# Nanobody mutations against a DUF1033 family protein from Macrococcus

Target sequence: MFQIKIMRADYEGWWLFEDWQEKVVLTKTFETRAEFMAGYQKQLIDLRQQYPNEVIGKYNIHAFYKNCELEFCEECDEDVQIYHSVIPLENGDVLQDGKLCKCIN

Starting nanobody (the binder, numbered sequentially along its chain): QVQLQESGGGLVQAGGSLRLSCVASGRSTSSDIMVWFRQAPGKERKFVAAITLSSTSYAESVKGRFTISRDNAKNTVHLQMNSLKPEDTAVYYCHSLYRRGYLSYWGKGTQVTVSS

Predicted starting complex, target first:
């Protein structure tokens, strides 16, 4: 079973902080690797149409943001950037090795 | 703007413990993502642990053995390392990531050597 989880947080999703699943706002489930790979690429394409900024970090995880989407962090006494990240999973485990791809393997 | 100084490294036998500290100066780092990385000889730097205000993240190889914590009053981050193994031998680096923009800072590192 494959999943894509979209998270909204004040940090990029590739950090996988212990609370990251509490930040998930959308989950998509796929039965085959082929369906999952197509859905993952479509998700990235759709987010690129909505967000002007895209960064890629650890485990080849993508995060998207708009400069003006900030939230006030009372504990920090400042505004912090909000990120939308696409987390790929296989059988409940985050795919951390970056082999989602586009590669012919 | 931010200066990071690690301490607490040293030589320890396998199964032992060490506590690393990273003191920041220049500004408060309470809102930063604070990270420990390590680098074994001839290898790339690898993620060990990270902390935000209220949450932590660990590399799989250290879960259950290492604990990251933060003392905002002292502008300090700690890494408690228990049940140490020879493969934990590395230079440990403190890393600070500012959460608005991509400004980051590195410490100079502290050596940890675990003998069998």
């Amino acid at each position: 079973m494959f999943q894509i989880k979209i998270m909204r947080a004040d940090y990029e999703g590739w950090w996988l902080f212990e609370d990251w699943q509490e930040k998930v706002v959308l989950t998509k489930t796929f039965e085959t690797r082929a369906e999952f790979m197509a859905g993952y690429q479509k998700q990235l394409i759709d987010l690129r149409q909505q967000y002007p900024n895209e960064v890629i970090g650890k485990y080849n995880i993508h995060a998207f943001y708009k400069n003006c989407e900030l939230e006030f962090c009372e504990e920090c006494d400042e505004d912090v950037q909000i990120y939308h990240s696409v987390i790929p999973l296989e059988n409940g485990d985050v795919l951390q090795d970056g082999k989602l791809c586009k590669c012919i393997n | 703007q931010v200066q990071l100084q690690e301490s607490g490294g040293g030589l320890v036998q396998a199964g032992g413990s060490l506590r690393l500290s990273c003191v920041a100066s220049g500004r408060s780092t309470s809102s930063d993502i604070m990270v420990w990385f390590r680098q074994a000889p001839g290898k790339e730097r690898k993620f060990v642990a990270a902390i935000t205000l209220s949450s932590t993240s660990y590399a799989e190889s250290v879960k259950g053995r290492f604990t990251i914590s933060r003392d905002n009053a002292k502008n300090t981050v700690h890494l408690q390392m228990n049940s140490l193994k020879p493969e934990d031998t590395a230079v440990y680096y403190c890393h600070s990531l500012y959460r608005r923009g991509y400004l980051s800072y590195w410490g100079k590192g502290t050596q940890v050597t675990v003998s069998s």

All structures and binding effects here are inferred by computation rather than observed.

## Contacts across the CDR loops

Q: Binder I33 rests on target W15 and F17, while binder Y102 hydrogen-bonds to target E12 and touches V55. Is weaker binding predicted with I to V at position 33 and Y to M at position 102?

A: Yes, weaker binding is predicted than for the starting design, our incumbent. The mutant has no reliable placement. Reduced packing or the lost hydroxyl could be responsible.

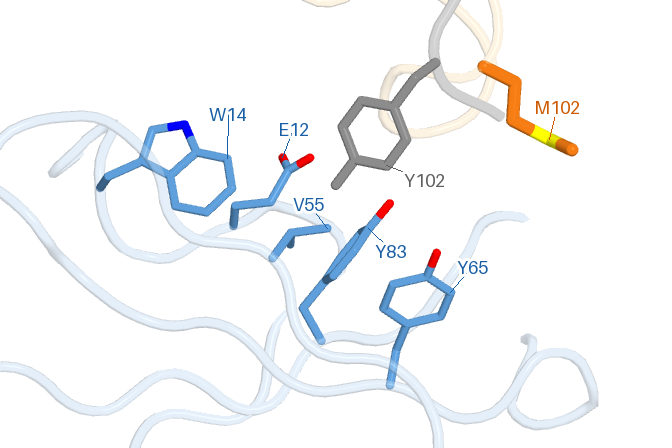
Y to M at position 102, overlaid on the incumbent's pose near target E12, V55 and Y65, with the old side chain gray, the new orange and target residues blue. Throughout, dashed lines are the polar contacts of just the one model drawn; only those that persist from model to model count as bonds in the text.

Q: Binder S31 touches target C76 and hydrogen-bonds to E78; binder S57 touches target F17 and bonds to W15's backbone. Would S to G at both positions be predicted to mature affinity?

A: No, predicted affinity stays flat. The glycines only graze the target, and binder R99 loses its salt bridge to target D10. Neither serine seems essential.

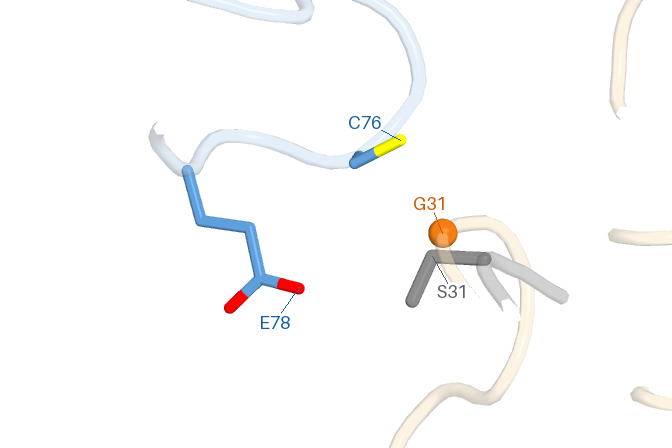
S to G at position 31, beside target C76 and E78.

Q: Binder T56 hydrogen-bonds to target E18, binder Y98 grazes target E78, and binder R100 lies against target D79. Are T to I at position 56, Y to R at position 98 and R to Y at position 100 together predicted to favour binding or disfavour it?

A: They are predicted to disfavour it, and no dependable pose emerges. Isoleucine cannot replace threonine's side-chain hydrogen bond, but any of the mutations could contribute.

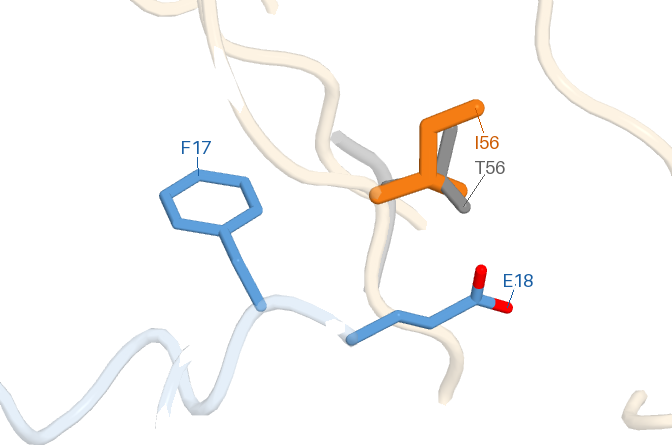
T to I at position 56, overlaid near target F17 and E18.

Q: Assume Y to K at position 102 is introduced alone, replacing the ring that contacts target E12 and V55. Is binding predicted to drop?

A: No, it is predicted to stay level. The binder docks differently, with K102 touching target D10 and forming a salt bridge to E75. These contacts may offset those lost.

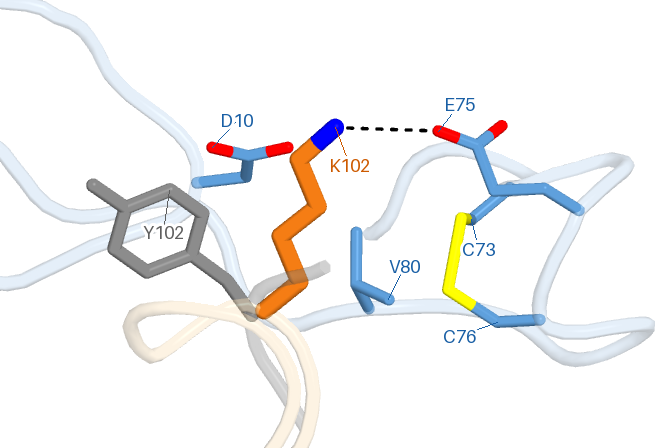
Y to K at position 102, overlaid on the new pose near target D10 and E75.

Q: Binder S31 contacts target C76 and E78, and binder R100 contacts target D79. Would the mutant with S to Y at position 31 and R to N at position 100 be expected to bind less well than the incumbent?

A: No, comparable binding is expected. Y31 lies against target E75 and C76 and bonds to E75's backbone, while N100 bonds to target Q81's backbone. Binder L53 and R99 lose some packing, perhaps cancelling the gains.

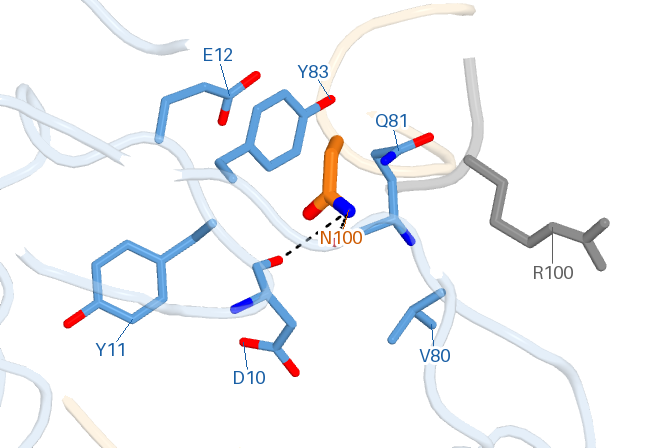
R to N at position 100, overlaid on the new pose near target V80 and Q81.

Q: Binder R99 holds target D10 through packing, a salt bridge and a hydrogen bond to its backbone. Would R to K at position 99 be expected to mature affinity?

A: No, it erodes predicted affinity, and the placement becomes uncertain. Lysine keeps the charge, so arginine's reach and its several hydrogen-bond donors probably matter.

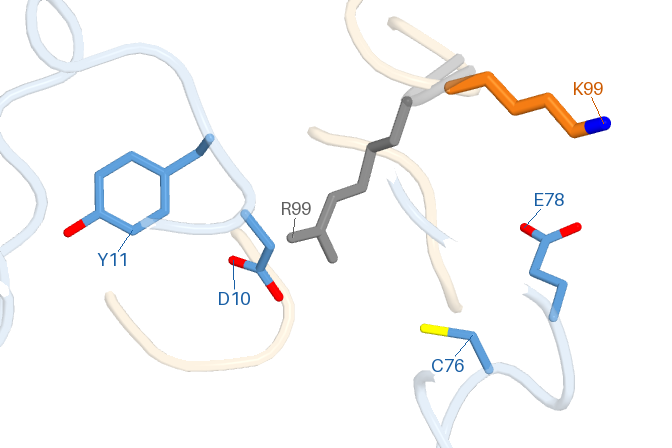
R to K at position 99, overlaid near target D10 and Y11.

## CDR2 and the target's W15 to D19 stretch

Q: Binder T29 has no lasting contact, while binder S55 hydrogen-bonds to target D19 and the backbone of E18 and D19. Are T to I at position 29 and S to R at position 55 predicted to favour binding or disfavour it?

A: Neither, the prediction suggests. The pose shifts, neither new residue engages steadily, and binder S31 and R99 lose hydrogen bonds. The contacts do not explain the level result.

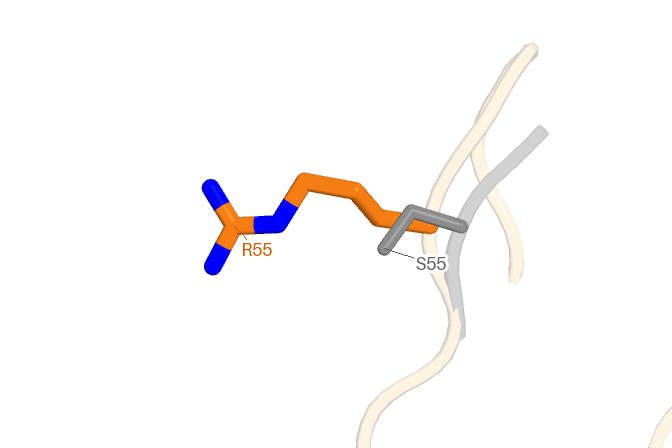
S to R at position 55, overlaid on the new pose, with no target residue close enough to draw.

Q: Assume S to Y at position 57 is introduced, where serine touches target F17 and bonds to W15's backbone. Is binding predicted to drop?

A: Yes, it is predicted to drop, with no convincing pose. Glycine was tolerated here, so the large ring probably lacks room.

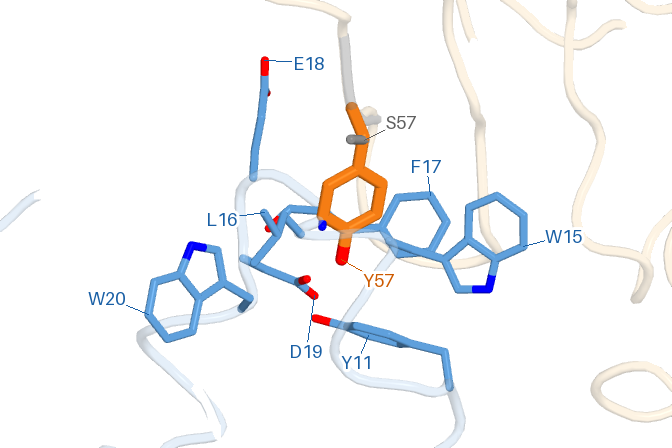
S to Y at position 57, overlaid near target W15, L16 and F17.

Q: Binder T56 bonds to target E18 through both backbone and side chain. Is weaker binding predicted with T to E at position 56?

A: No, comparable binding is predicted, though in another pose where E56 has no lasting contact. Repulsion from target E18 might explain the move, but not the level outcome.

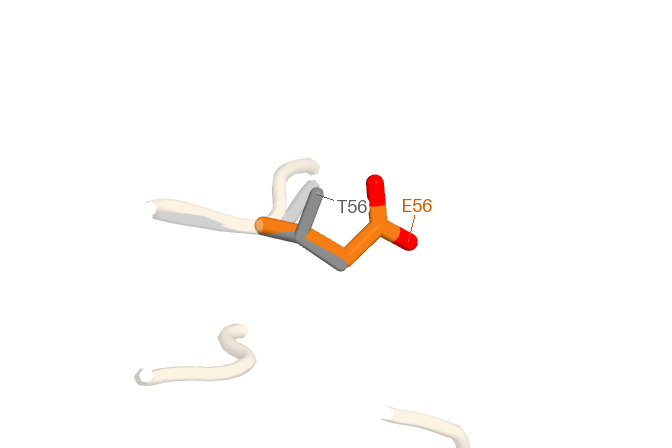
E replacing T at position 56, overlaid on the new pose, with no target residue close enough to draw.

Q: Would S to Q at position 55, replacing the hydroxyl that bonds to target E18 and D19, be predicted to mature affinity?

A: No, predicted affinity erodes and the docking is unreliable. Glutamine may be too long for serine's hydrogen bonds, and has no charge to compensate.

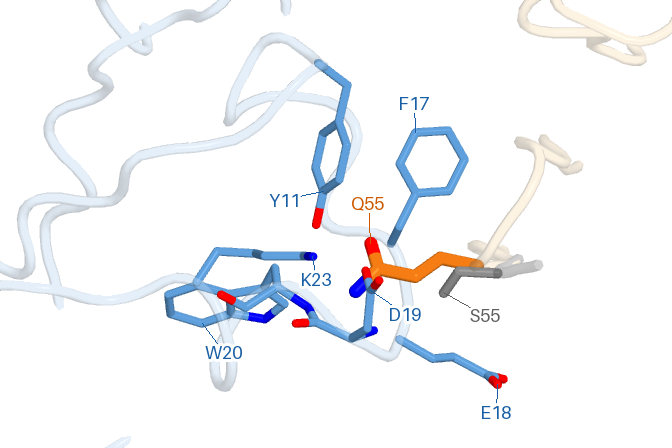
S to Q at position 55, overlaid near target E18 and D19.

Q: Binder S55 bonds to target E18 and D19, binder S57 contacts target W15 and F17, and binder Y98 skims target E78. Are S to K at position 55, S to A at position 57 and Y to R at position 98 expected to favour binding or disfavour it?

A: They are predicted to favour it, and this mutant becomes the incumbent. K55 forms salt bridges with target D10 and D19 and, like A57, rests on F17. R98 pairs with target E78. Binder T56 and R99 add backbone hydrogen bonds to target E18 and Q81, respectively. Positive charge plausibly suits this acidic surface, though no single mutation can be credited from this mutant.

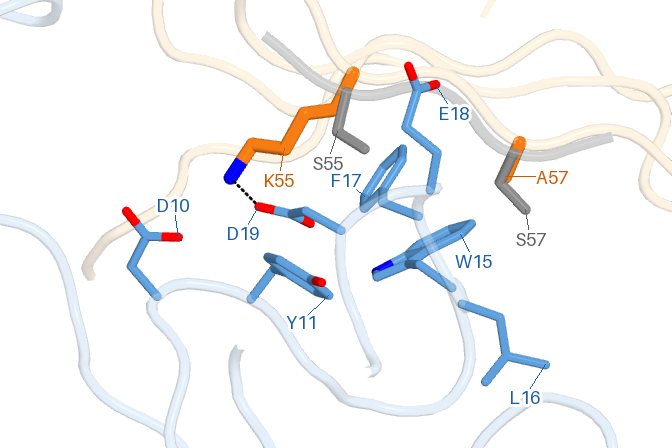
S to K at position 55 and S to A at position 57, near target D10, F17 and D19.

## CDR3 and CDR2 side chains

Q: In the new incumbent, binder Y102 bonds to target E12 and lies against V55, Y65 and Y83. Assume Y to K at position 102 is introduced here. Is binding predicted to drop?

A: No, it is predicted to rise, and K102 is carried forward. It only brushes target Y65, and binder I33 loses contact with target F17, so the contacts do not explain the gain. The same mutation was neutral earlier, showing that the background matters.

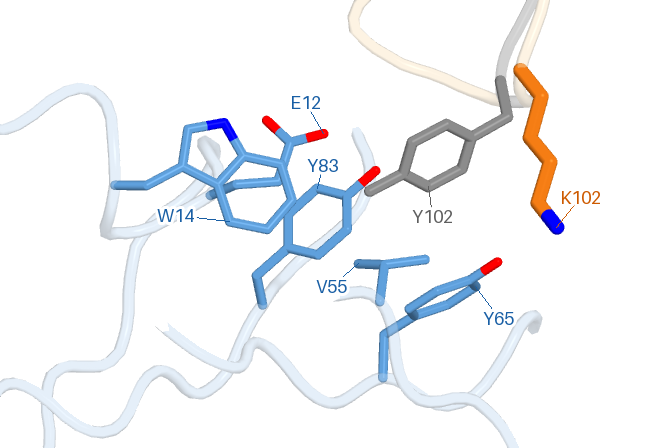
Y to K at position 102, near target E12, V55, Y65 and Y83.

Q: Binder A57 rests on target F17. Would the mutant with A to S at position 57 be expected to bind less well than the incumbent?

A: Yes, weaker binding is predicted. The binder docks differently, with S57 merely grazing target K58. This reversion isolates alanine's value in this background, where a methyl group probably suits the aromatic ring better than a hydroxyl does.

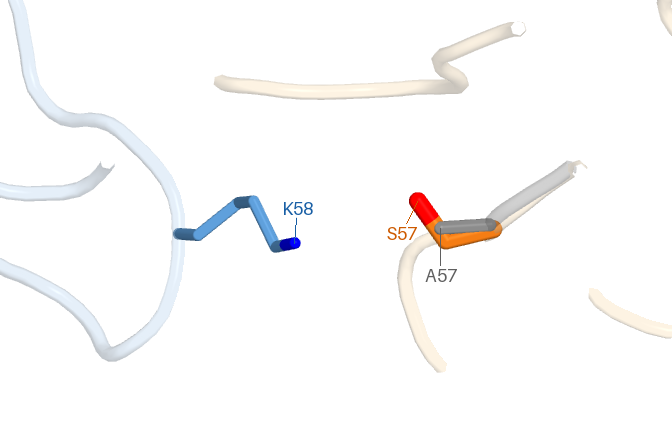
A to S at position 57, overlaid on the new pose near target K58.

Q: Binder L53 touches target E75 and C76, and binder K55 contacts target F17 and D19. Binder R99 engages target D10, V80 and Q81. Would L to V at position 53, K to R at position 55 and R to Q at position 99 be expected to mature affinity?

A: No, they erode predicted affinity. R55 forms salt bridges with target D10 and D19, but V53 no longer reaches target C76. Q99 keeps a bond to target D10's backbone without the salt bridge. Losing R99 is a plausible cause, though not isolated here.

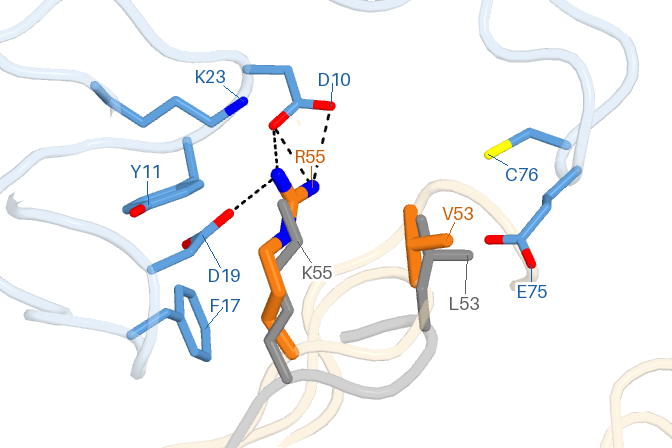
K to R at position 55 and L to V at position 53, near target D10, D19, E75 and C76.

Q: Is R to L at position 99 alone, replacing the residue that holds target D10, V80 and Q81, predicted to favour binding or disfavour it?

A: It is predicted to disfavour it strongly. The pose shifts, L99 finds no stable partner, and binder S31 loses its bond to target E78. Like the lysine and glutamine mutants, this points to arginine as an anchor.

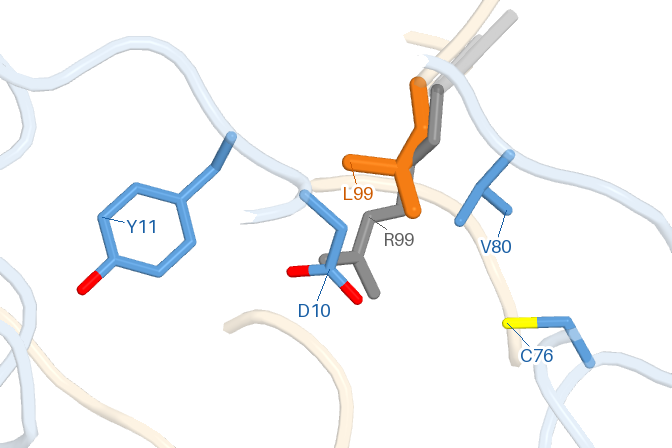
R to L at position 99, near target D10 and V80.

## Around target W15 and F17

Q: Binder V35 sits against target W15. Assume V to F at position 35 is introduced. Is binding predicted to drop?

A: Yes, it is predicted to drop sharply, leaving no credible pose. The phenyl ring probably occupies space the tryptophan needs.

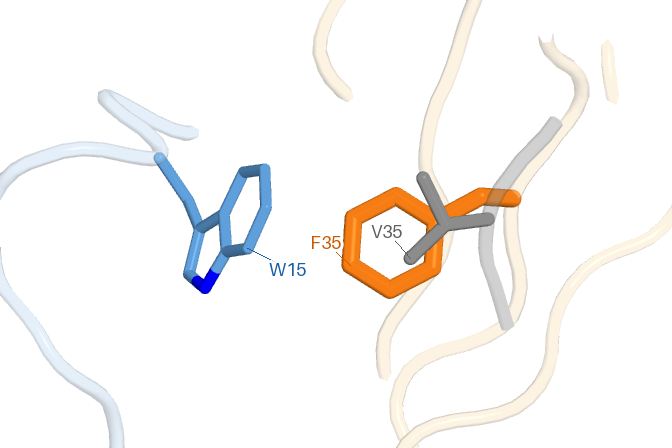
V to F at position 35, beside target W15.

Q: Binder T52 touches target F17, and binder T56 hydrogen-bonds to target E18. Is weaker binding predicted with T to Y at position 52 and T to H at position 56?

A: No, better binding is predicted, and both mutations join the incumbent. Y52 lies against target D10, Y11 and F17 and hydrogen-bonds to D10. H56 still bonds to target E18 and also packs against it. Binder I33 regains target F17, and binder R99 moves its salt bridge from target D10 to E12. The rings probably cover more surface while keeping polar contacts, though their shares are unknown.

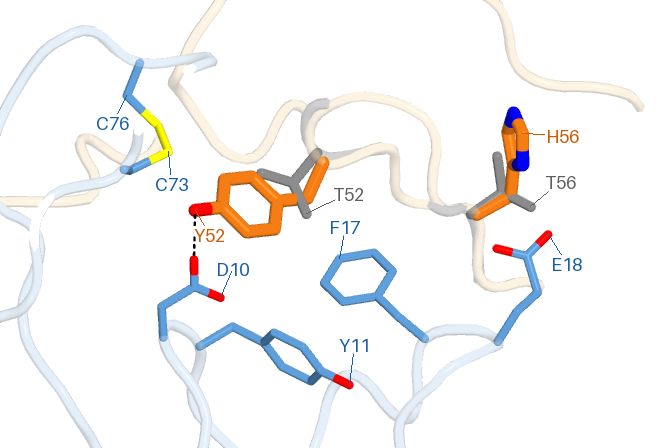
T to Y at position 52 and T to H at position 56, near target D10, Y11, F17 and E18.

Q: Binder K55 touches target F17 and pairs with D19, while binder K102 now hydrogen-bonds to target Y65. Would K to Y at both positions be predicted to mature affinity?

A: No, predicted affinity erodes. Y55 keeps the packing but loses the salt bridge, and Y102 regains target E12, V55 and Y83. Positive charge may be worth more here than added aromatic contact.

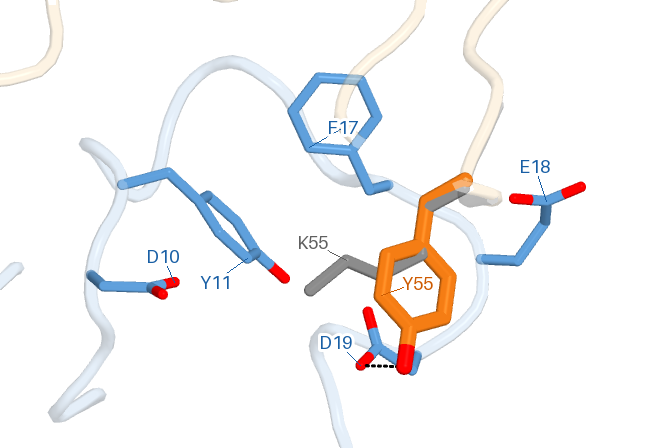
K to Y at position 55, near target F17 and D19.

Q: Binder V35 touches target W15, binder L53 touches target E75 and C76, and binder S54 skims target E18. Are V to L at position 35, L to F at position 53 and S to A at position 54 expected to favour binding or disfavour it?

A: They are predicted to disfavour it. F53 adds target C73, and A54 still skims target E18. L35 still meets target W15, but binder A50 no longer does. Crowding at position 35 would fit the phenylalanine result, although it is not isolated.

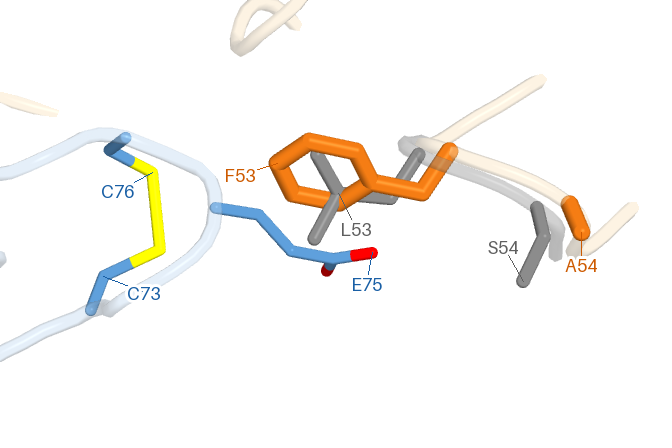
L to F at position 53 and S to A at position 54, near target C73, E75 and C76.

## What the predictions favour at this interface

The best design carries Y52, K55, H56, A57, R98 and K102. It has a confidently modelled interface and is predicted to bind far better than the start.

Final sequence: QVQLQESGGGLVQAGGSLRLSCVASGRSTSSDIMVWFRQAPGKERKFVAAIYLSKHAYAESVKGRFTISRDNAKNTVHLQMNSLKPEDTAVYYCHSLRRRGKLSYWGKGTQVTVSS

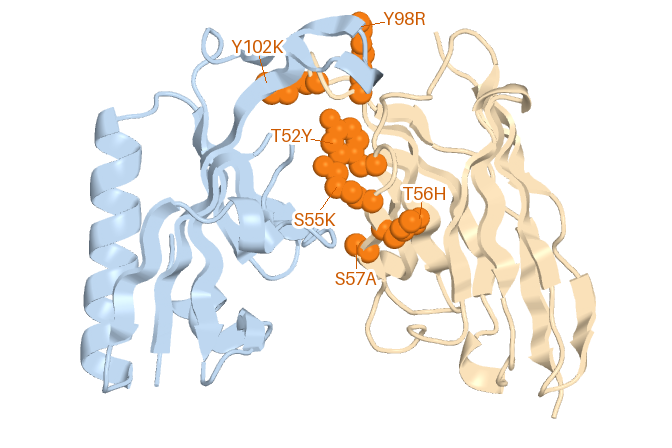
The final complex, with the target pale blue, the binder pale orange and side chains that differ from the start as orange spheres.

The predictions favour a nonpolar cradle for target W15 and F17, formed by binder I33, V35, F47, A50, A57 and L97. Positions 35 and 57 do best with compact side chains, and aromatic rings there are best avoided.

Along the target's acidic loops, the models prefer polar rings and positive charge. Binder Y52 meets target D10, binder H56 meets target E18, and binder K55 pairs with target D19, although these mutations arrived alongside others. Binder R99, finally paired with target E12, should stay arginine, since even lysine is predicted to weaken binding.

Lysine is favoured at binder position 102, beside target Y65, once K55, A57 and R98 are present. The case for R98 itself is less clear, as its salt bridge is absent from the final interface.